# A nanobody interface on a MaoC-like domain

An arginine, flanked by two acidic residues, stands out at this site on a MaoC-like domain-containing protein from Chloroflexota. The binder is a nanobody, and both chains are numbered sequentially. All structures and binding effects here are model predictions, not experimental findings.

Target: MKNLQVGDDLVPIKKLITMQQILMYADASGDYNPIHIDREFAKNSQFGRNIGHGMMVAATISELMVENFAEAWYKTGRMKMRFKSPVYPEDEIQTSGSIKKSEQIGAKTKITCSVQIIRQDGDTIISGETSVTFKSP

Starting nanobody: QVQLQESGGGLVQAGGSLRLSCAASGISIDRKVLAWYRQTPGKQRERIAIILPDDETYYVDSVKGRFTISRDDAKNTMYLQMNSLIPEDTAVYYCNLVIVVNGKSYQFWGRGTQVTVSS

A model of the two together, with the target as the first chain:
Amino acid sequence: MKNLQVGDDLVPIKKLITMQQILMYADASGDYNPIHIDREFAKNSQFGRNIGHGMMVAATISELMVENFAEAWYKTGRMKMRFKSPVYPEDEIQTSGSIKKSEQIGAKTKITCSVQIIRQDGDTIISGETSVTFKSP
Amino acid sequence: QVQLQESGGGLVQAGGSLRLSCAASGISIDRKVLAWYRQTPGKQRERIAIILPDDETYYVDSVKGRFTISRDDAKNTMYLQMNSLIPEDTAVYYCNLVIVVNGKSYQFWGRGTQVTVSS
């Protein structure tokens, strides 16, 4: 891992959300709720159109942490998050974060990150906090 | 008692066409999520075509442009038109229907029909 300082930005992830991805997530999760799948149902909903699965986009936070912390994330990772707004088909999202805190705990270092998922128009889909713990170099 | 029954499979020469049918009983296919899957021995079952409640369709790349999923709600039957068949299309084909009840998804499957494409 690189030398990590409070305030450093994590390497972000960009994704285009497509109907094909939404269908693939429905297959994998078993979640075929009509708000995701049925355009007529979704047209009459509070959203006015179908939306992507919240957990589908939330998984990109785990992906962000794997890209930046590798096996430390698998072994020690924790996250908490809030869902703020939906994601729509054809949205471009960016999952990003920065180091909020670095703590020495015995022979280990605990890194806490602020993380978010933002779509192309600037709306926040998810905001949250993650942590990893690893042996101090 | 939801039942799905595939028909229309068989032996066909490369370049040929087949139309598979999936007749449903015990449930209306109207406004349902319907799909065709196929499976070759030793491999996982693959969803190759899906039709959504609004009749939007999606295909995997290997069949896009050659296969067409459709439904006839009056006959309670779904179809797969298979054109320009190649030996790699040889598989057992399954029809699939998904319902959502109280936020949970349930799937129903046919027994499958064999399609064999000879060179």
């Amino acid at each position: 891992m690189k030398n990590l300082q409070v305030g450093d930005d994590l390497v972000p992830i960009k994704k285009l959300i497509t109907m094909q991805q939404i269908l693939m997530y429905a297959d994998a999760s078993g979640d075929y709720n009509p708000i995701h799948i049925d355009r007529e149902f979704a047209k009459n909903s509070q959203f006015g159109r179908n939306i992507g699965h919240g957990m589908m986009v939330a998984a990109t936070i785990s992906e962000l942490m794997v890209e930046n912390f590798a096996e430390a994330w698998y072994k020690t990772g924790r996250m908490k998050m809030r869902f703020k707004s939906p994601v729509y088909p054809e949205d471009e999202i960016q999952t990003s974060g920065s180091i909020k805190k670095s703590e020495q705990i015995g022979a280990k270092t605990k890194i806490t990150c602020s993380v978010q998922i933002i779509r192309q128009d600037g709306d926040t889909i998810i905001s949250g906090e993650t942590s990893v713990t690893f042996k101090s170099p | 008692q939801v039942q799905l029954q595939e028909s229309g499979g068989g032996l066909v020469q490369a370049g040929g066409s087949l139309r598979l049918s999936c007749a449903a009983s015990g449930i209306s296919i109207d406004r349902k999520v319907l799909a065709w899957y196929r499976q070759t021995p030793g491999k996982q079952r693959e969803r190759i075509a899906i039709i959504l409640p609004d009749d939007e369709t999606y295909y995997v790349d290997s069949v896009k442009g050659r296969f067409t999923i459709s439904r006839d709600d009056a006959k309670n039957t779904m179809y797969l038109q298979m054109n320009s068949l190649i030996p790699e299309d040889t598989a057992v084909y399954y029809c699939n229907l998904v319902i959502v009840v109280n936020g949970k998804s349930y799937q129903f499957w046919g027994r499958g029909t064999q399609v064999t494409v000879s060179s």

That arginine, target Arg39, forms salt bridges with binder Asp54 and Glu56 in CDR2. Binder Ile50, Leu52 and Tyr58 rest against target Leu23 on a helix, while CDR3 covers target Tyr32 in a loop. Each design edits the reference, the best binder so far.

## The Tyr32 loop and its surroundings

The first change to the binder is Leu52Ile + Ser105Asp, and the predicted outcome is a large decline. The contacts of Leu52 with target Leu23, and of Ser105 with the target backbone at Gly30 and Tyr32, give way to no reliable pose. A carboxylate may sit poorly beside backbone carbonyls, but either edit could be responsible.

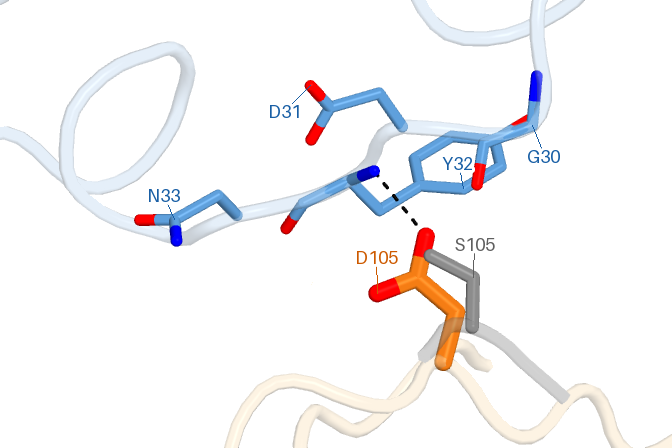
Ser105Asp near target Gly30 to Asn33, with the old side chain gray, the new one orange and target residues blue. In every panel, a dashed line is a polar contact in that particular model; the text counts only contacts that most of the models share.

For Val33Ile, in CDR1, the computed effect is favorable. Valine only grazes target Tyr32 and Ile37, whereas isoleucine packs against both. The extra carbon probably fills a hydrophobic gap, although binder Leu52 loses contact with target Leu23. This design becomes the reference.

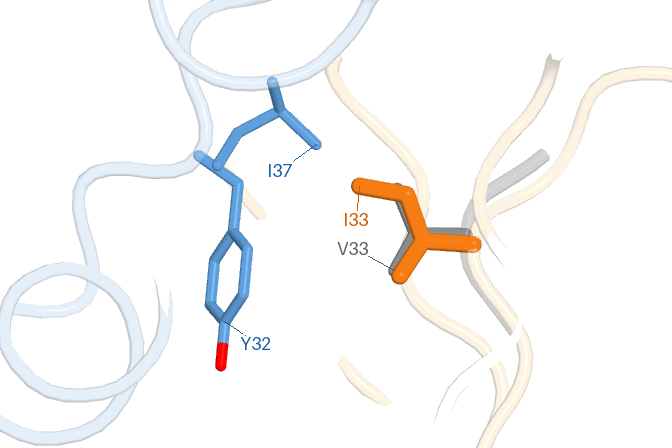
Val33Ile beside target Tyr32 and Ile37.

With Glu56Gln + Ser105Gln, predicted binding deteriorates sharply. Gln105 keeps serine's hydrogen bonds and also reaches target Asp31. Neutral Gln56 still touches target Arg39 but cannot form the salt bridge, and binder Arg31 loses one with target Glu40. Lost charge pairing is a plausible cause.

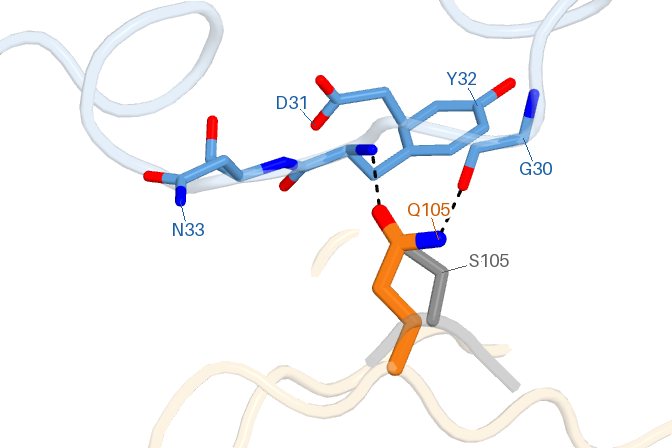
Ser105Gln with target Gly30, Asp31, Tyr32 and Asn33.

## The Asp38 to Phe41 segment

Next under evaluation is Pro53Asn + Gly103Thr, a tighter predicted binder than the reference. Where proline merely lay against target Asp38, Asn53 hydrogen-bonds to it and to the Arg39 backbone. In CDR3, Thr103 reaches target Phe41, which glycine did not engage. Binder Tyr37 gains a hydrogen bond to target Asp27, while binder Arg31 and Arg47 each lose a salt bridge. Both edits are carried forward.

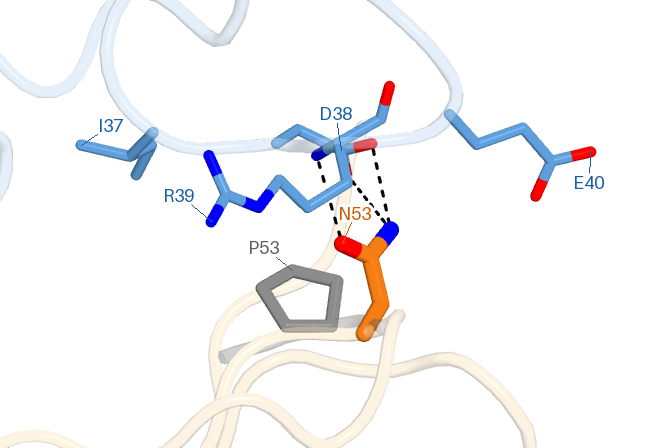
Pro53Asn with target Ile37, Asp38, Arg39 and Glu40.

The binder then receives Asn53Pro + Val100Thr, and modelled binding declines. In CDR3, Thr100 retains valine's contact with target Pro34 and trades packing on Asp38 for a hydrogen bond to the Tyr32 backbone. Proline, which cannot donate hydrogen bonds, gives up both of those made by Asn53, and this may outweigh the gain.

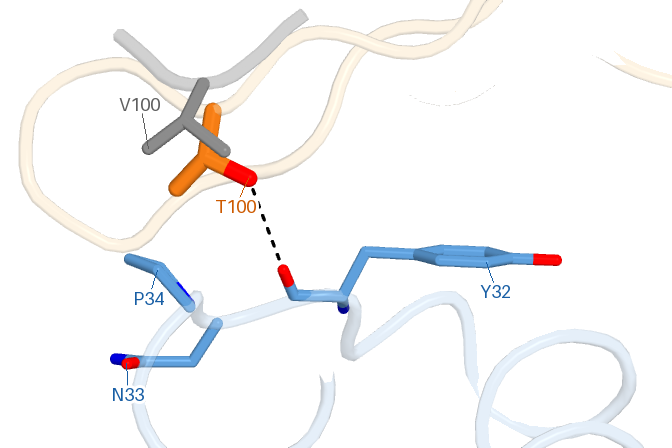
Val100Thr near target Tyr32, Asn33 and Pro34, with the old binder laid onto the new pose.

## The Leu23 helix and the interface rim

The predicted effect of Arg31Asn + Tyr58Arg is strongly unfavorable, and no dependable pose emerges. Binder Arg31 had only brushed target Glu40, but Tyr58 covered target Met19, Gln20 and Leu23 and hydrogen-bonded to Arg39. Replacing that ring with a positive charge near Arg39 is the likelier problem.

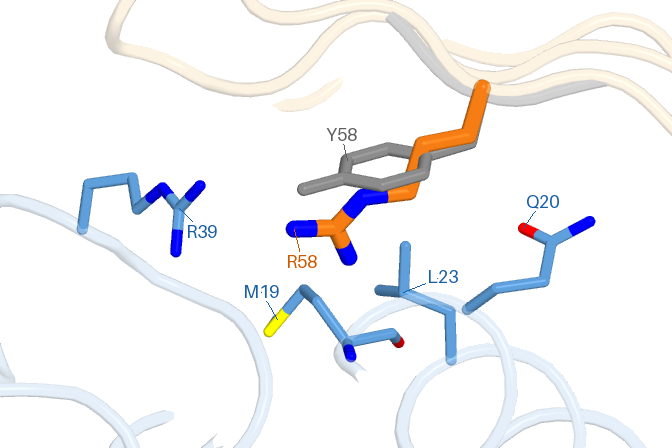
Tyr58Arg laid onto the earlier design's pose, with target Met19, Gln20, Leu23 and Arg39.

Under Ile50Phe + Lys104Trp, computed binding falls steeply, again without a trustworthy pose. Ile50 had packed against target Leu23, and Lys104 hardly met target Pro34. The phenyl ring may be too bulky for its space, though the edits are not separated.

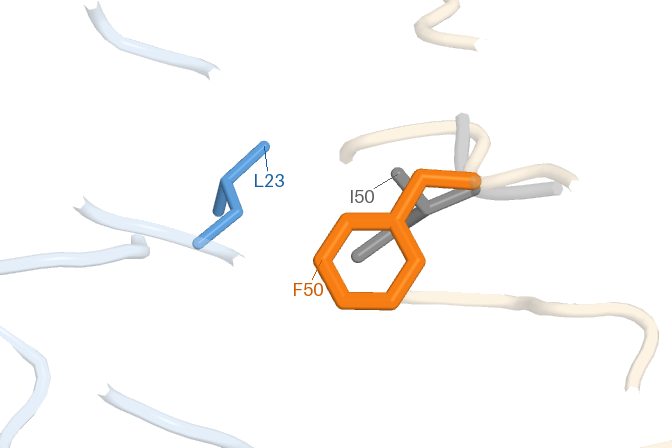
Ile50Phe facing target Leu23.

Arg31Thr + Lys104Leu yields a looser predicted binder. Thr31 loses arginine's faint contact with target Glu40, and Leu104 is as marginal to target Pro34 as lysine was. These contacts explain little, although removing two positive charges could weaken attraction to an acidic site.

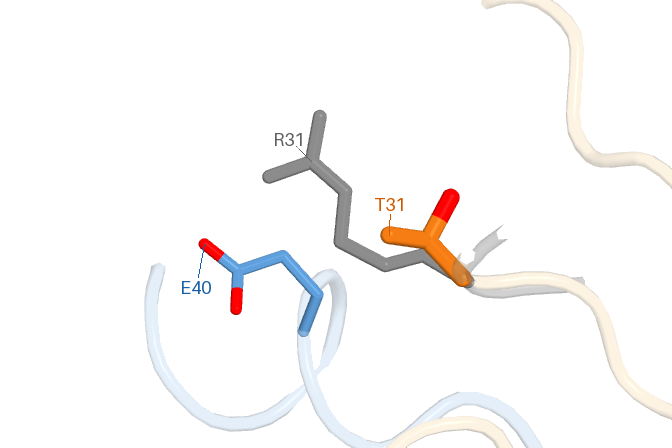
Arg31Thr near target Glu40.

## CDR2 and CDR3 around Asp38 and Arg39

Changing the binder by Asn53Lys + Thr103Tyr brings a large predicted decline, with no credible pose. The reference has Asn53 bonded to target Asp38 and Arg39, and Thr103 against target Phe41. Both replacements are larger and may not fit, and lysine would bring positive charge close to Arg39.

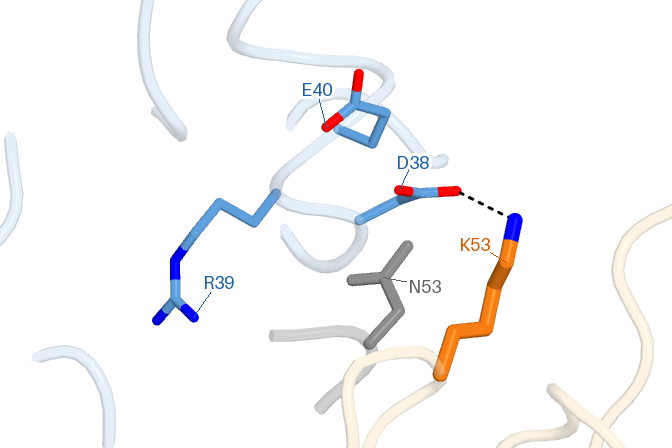
Asn53Lys with target Asp38, Arg39 and Glu40.

For Asp55Gly + Val100Thr, the modelled effect is favorable. Thr100 stays against target Pro34 and turns valine's nonpolar contact with Asp38 into a hydrogen bond, a natural match for a carboxylate. Binder Arg47 regains its salt bridge with target Asp27. Neither residue at binder position 55 makes steady contact, but glycine may relax the CDR2 turn, so credit cannot be assigned. The pair enters the reference.

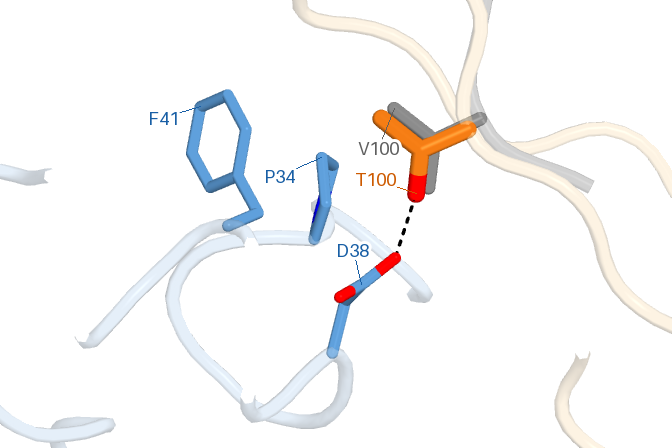
Val100Thr with target Pro34, Asp38 and Phe41.

With Asp54Phe + Lys104Trp, predicted binding deteriorates. Phe54 spreads over target Arg39, Glu40 and Lys43 but forfeits the Arg39 salt bridge, and Trp104 remains peripheral to target Pro34. Broader packing apparently does not replace the charge pair. Since a pose survives with Trp104, Phe50 looks the likelier cause of the earlier loss of pose.

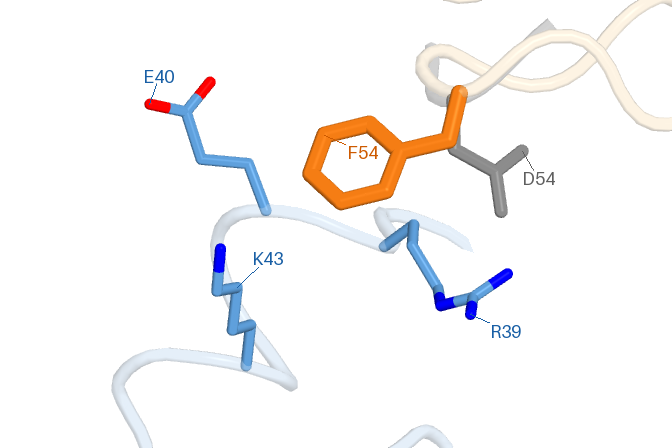
Asp54Phe with target Arg39, Glu40 and Lys43.

Evaluation of Asn53His + Gln107Tyr gives a much looser predicted binder. His53 touches target Arg39 and bonds to the Glu40 backbone, abandoning both of asparagine's hydrogen bonds. In CDR3, Tyr107 packs on target Tyr32, which glutamine only skimmed, but binder Ser105 no longer does. Each ring may disturb an established contact.

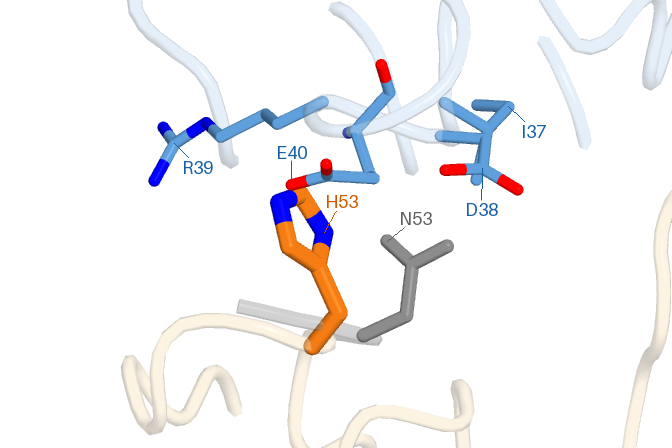
Asn53His with target Ile37, Asp38, Arg39 and Glu40.

## Contact residues and their neighbors

The binder next takes Lys32Asn + Val101Ile, with essentially no predicted change. Neither position, in CDR1 and CDR3 respectively, holds a steady contact before or after. Binder Arg47 adds a hydrogen bond to the target Leu23 backbone without evident benefit, and the reference stands.

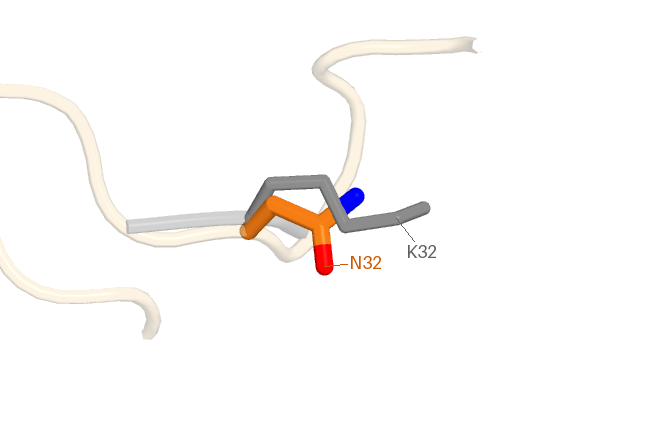
Lys32Asn, with no target residue close enough to draw.

The computed effect of Asp54Met + Tyr59His is unfavorable. Binder position 59 bonds to target Gln20 through its own backbone, so histidine preserves that link. Met54 touches target Arg39 without a salt bridge, the same loss seen with phenylalanine, which again suggests that the charge matters.

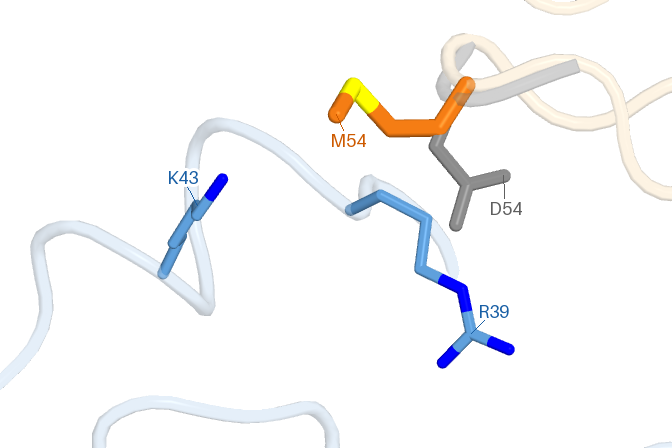
Asp54Met with target Arg39 and Lys43.

With Thr100Asn + Thr103Val, modelled binding weakens. Asn100 keeps the hydrogen bond to target Asp38, but Val103 only grazes Phe41, where threonine packed, and binder Ser105 slips off the Tyr32 side chain. CDR3 seems to sit less snugly, through either edit.

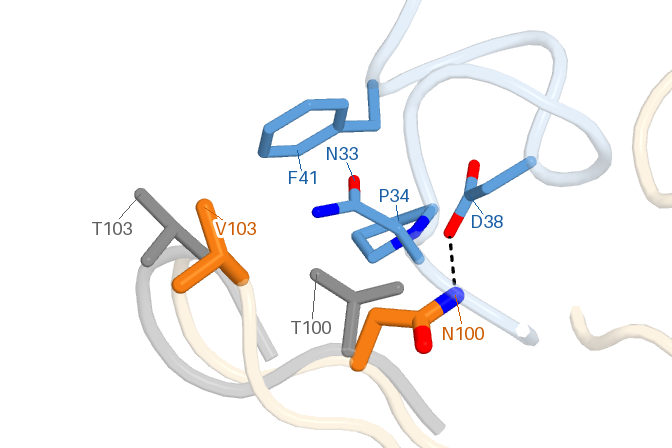
Thr100Asn + Thr103Val with target Asn33, Pro34, Asp38 and Phe41.

Ile99Arg + Ser105Asn produces a looser predicted binder than the reference. Position 99 in CDR3 has no steady contact as either residue. Asn105 retains the hydrogen bond to the target Tyr32 backbone but loses serine's packing there. That loss may contribute, as may an effect of arginine on loop shape.

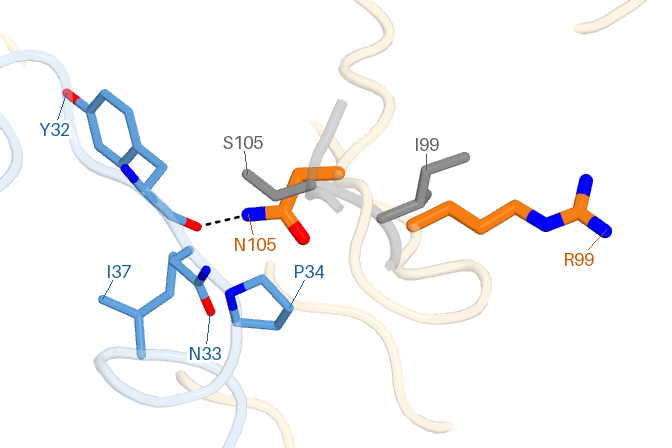
Ile99Arg + Ser105Asn with target Tyr32, Asn33, Pro34 and Ile37.

## What the target asks of a binder

The best design overall carries Val33Ile + Pro53Asn + Asp55Gly + Val100Thr + Gly103Thr. It is predicted to bind far better than the start, with a confidently modelled interface.

Final nanobody: QVQLQESGGGLVQAGGSLRLSCAASGISIDRKILAWYRQTPGKQRERIAIILNDGETYYVDSVKGRFTISRDDAKNTMYLQMNSLIPEDTAVYYCNLVITVNTKSYQFWGRGTQVTVSS

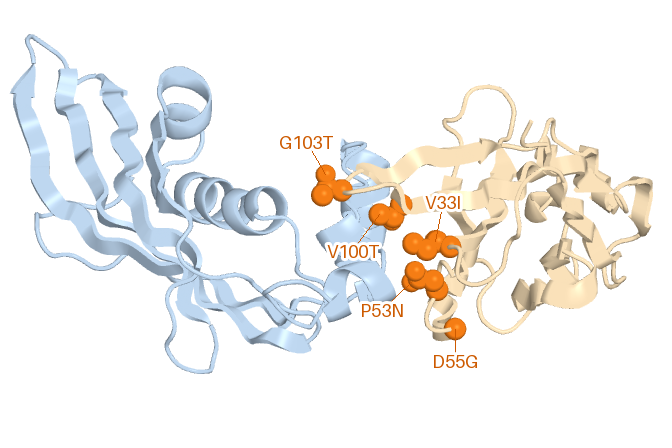
The final complex, with the target pale blue, the binder pale orange and side chains that differ from the start as orange spheres.

The predictions favor acidic residues at binder positions 54 and 56 to pair with target Arg39, and compact hydrogen-bond donors, Asn53 and Thr100, for target Asp38. On the helix, they favor keeping binder Ile50 and Tyr58 over target Leu23, with framework Tyr37 and Arg47 serving target Asp27. Small side chains appear to suit the CDR3 contacts, with Thr103 at target Phe41 and Ser105 at target Tyr32. Binder Ile33, which ends up against target Ile37 and Asp38, is the only edit shown to help on its own, so the other preferences are inferred from paired edits and contacts.

The predictions argue against removing the charges around target Arg39, placing positive residues beside it, or enlarging binder positions 50, 53 and 105. Extra packing does not appear to repay a lost salt bridge or the hydrogen bonds of Asn53.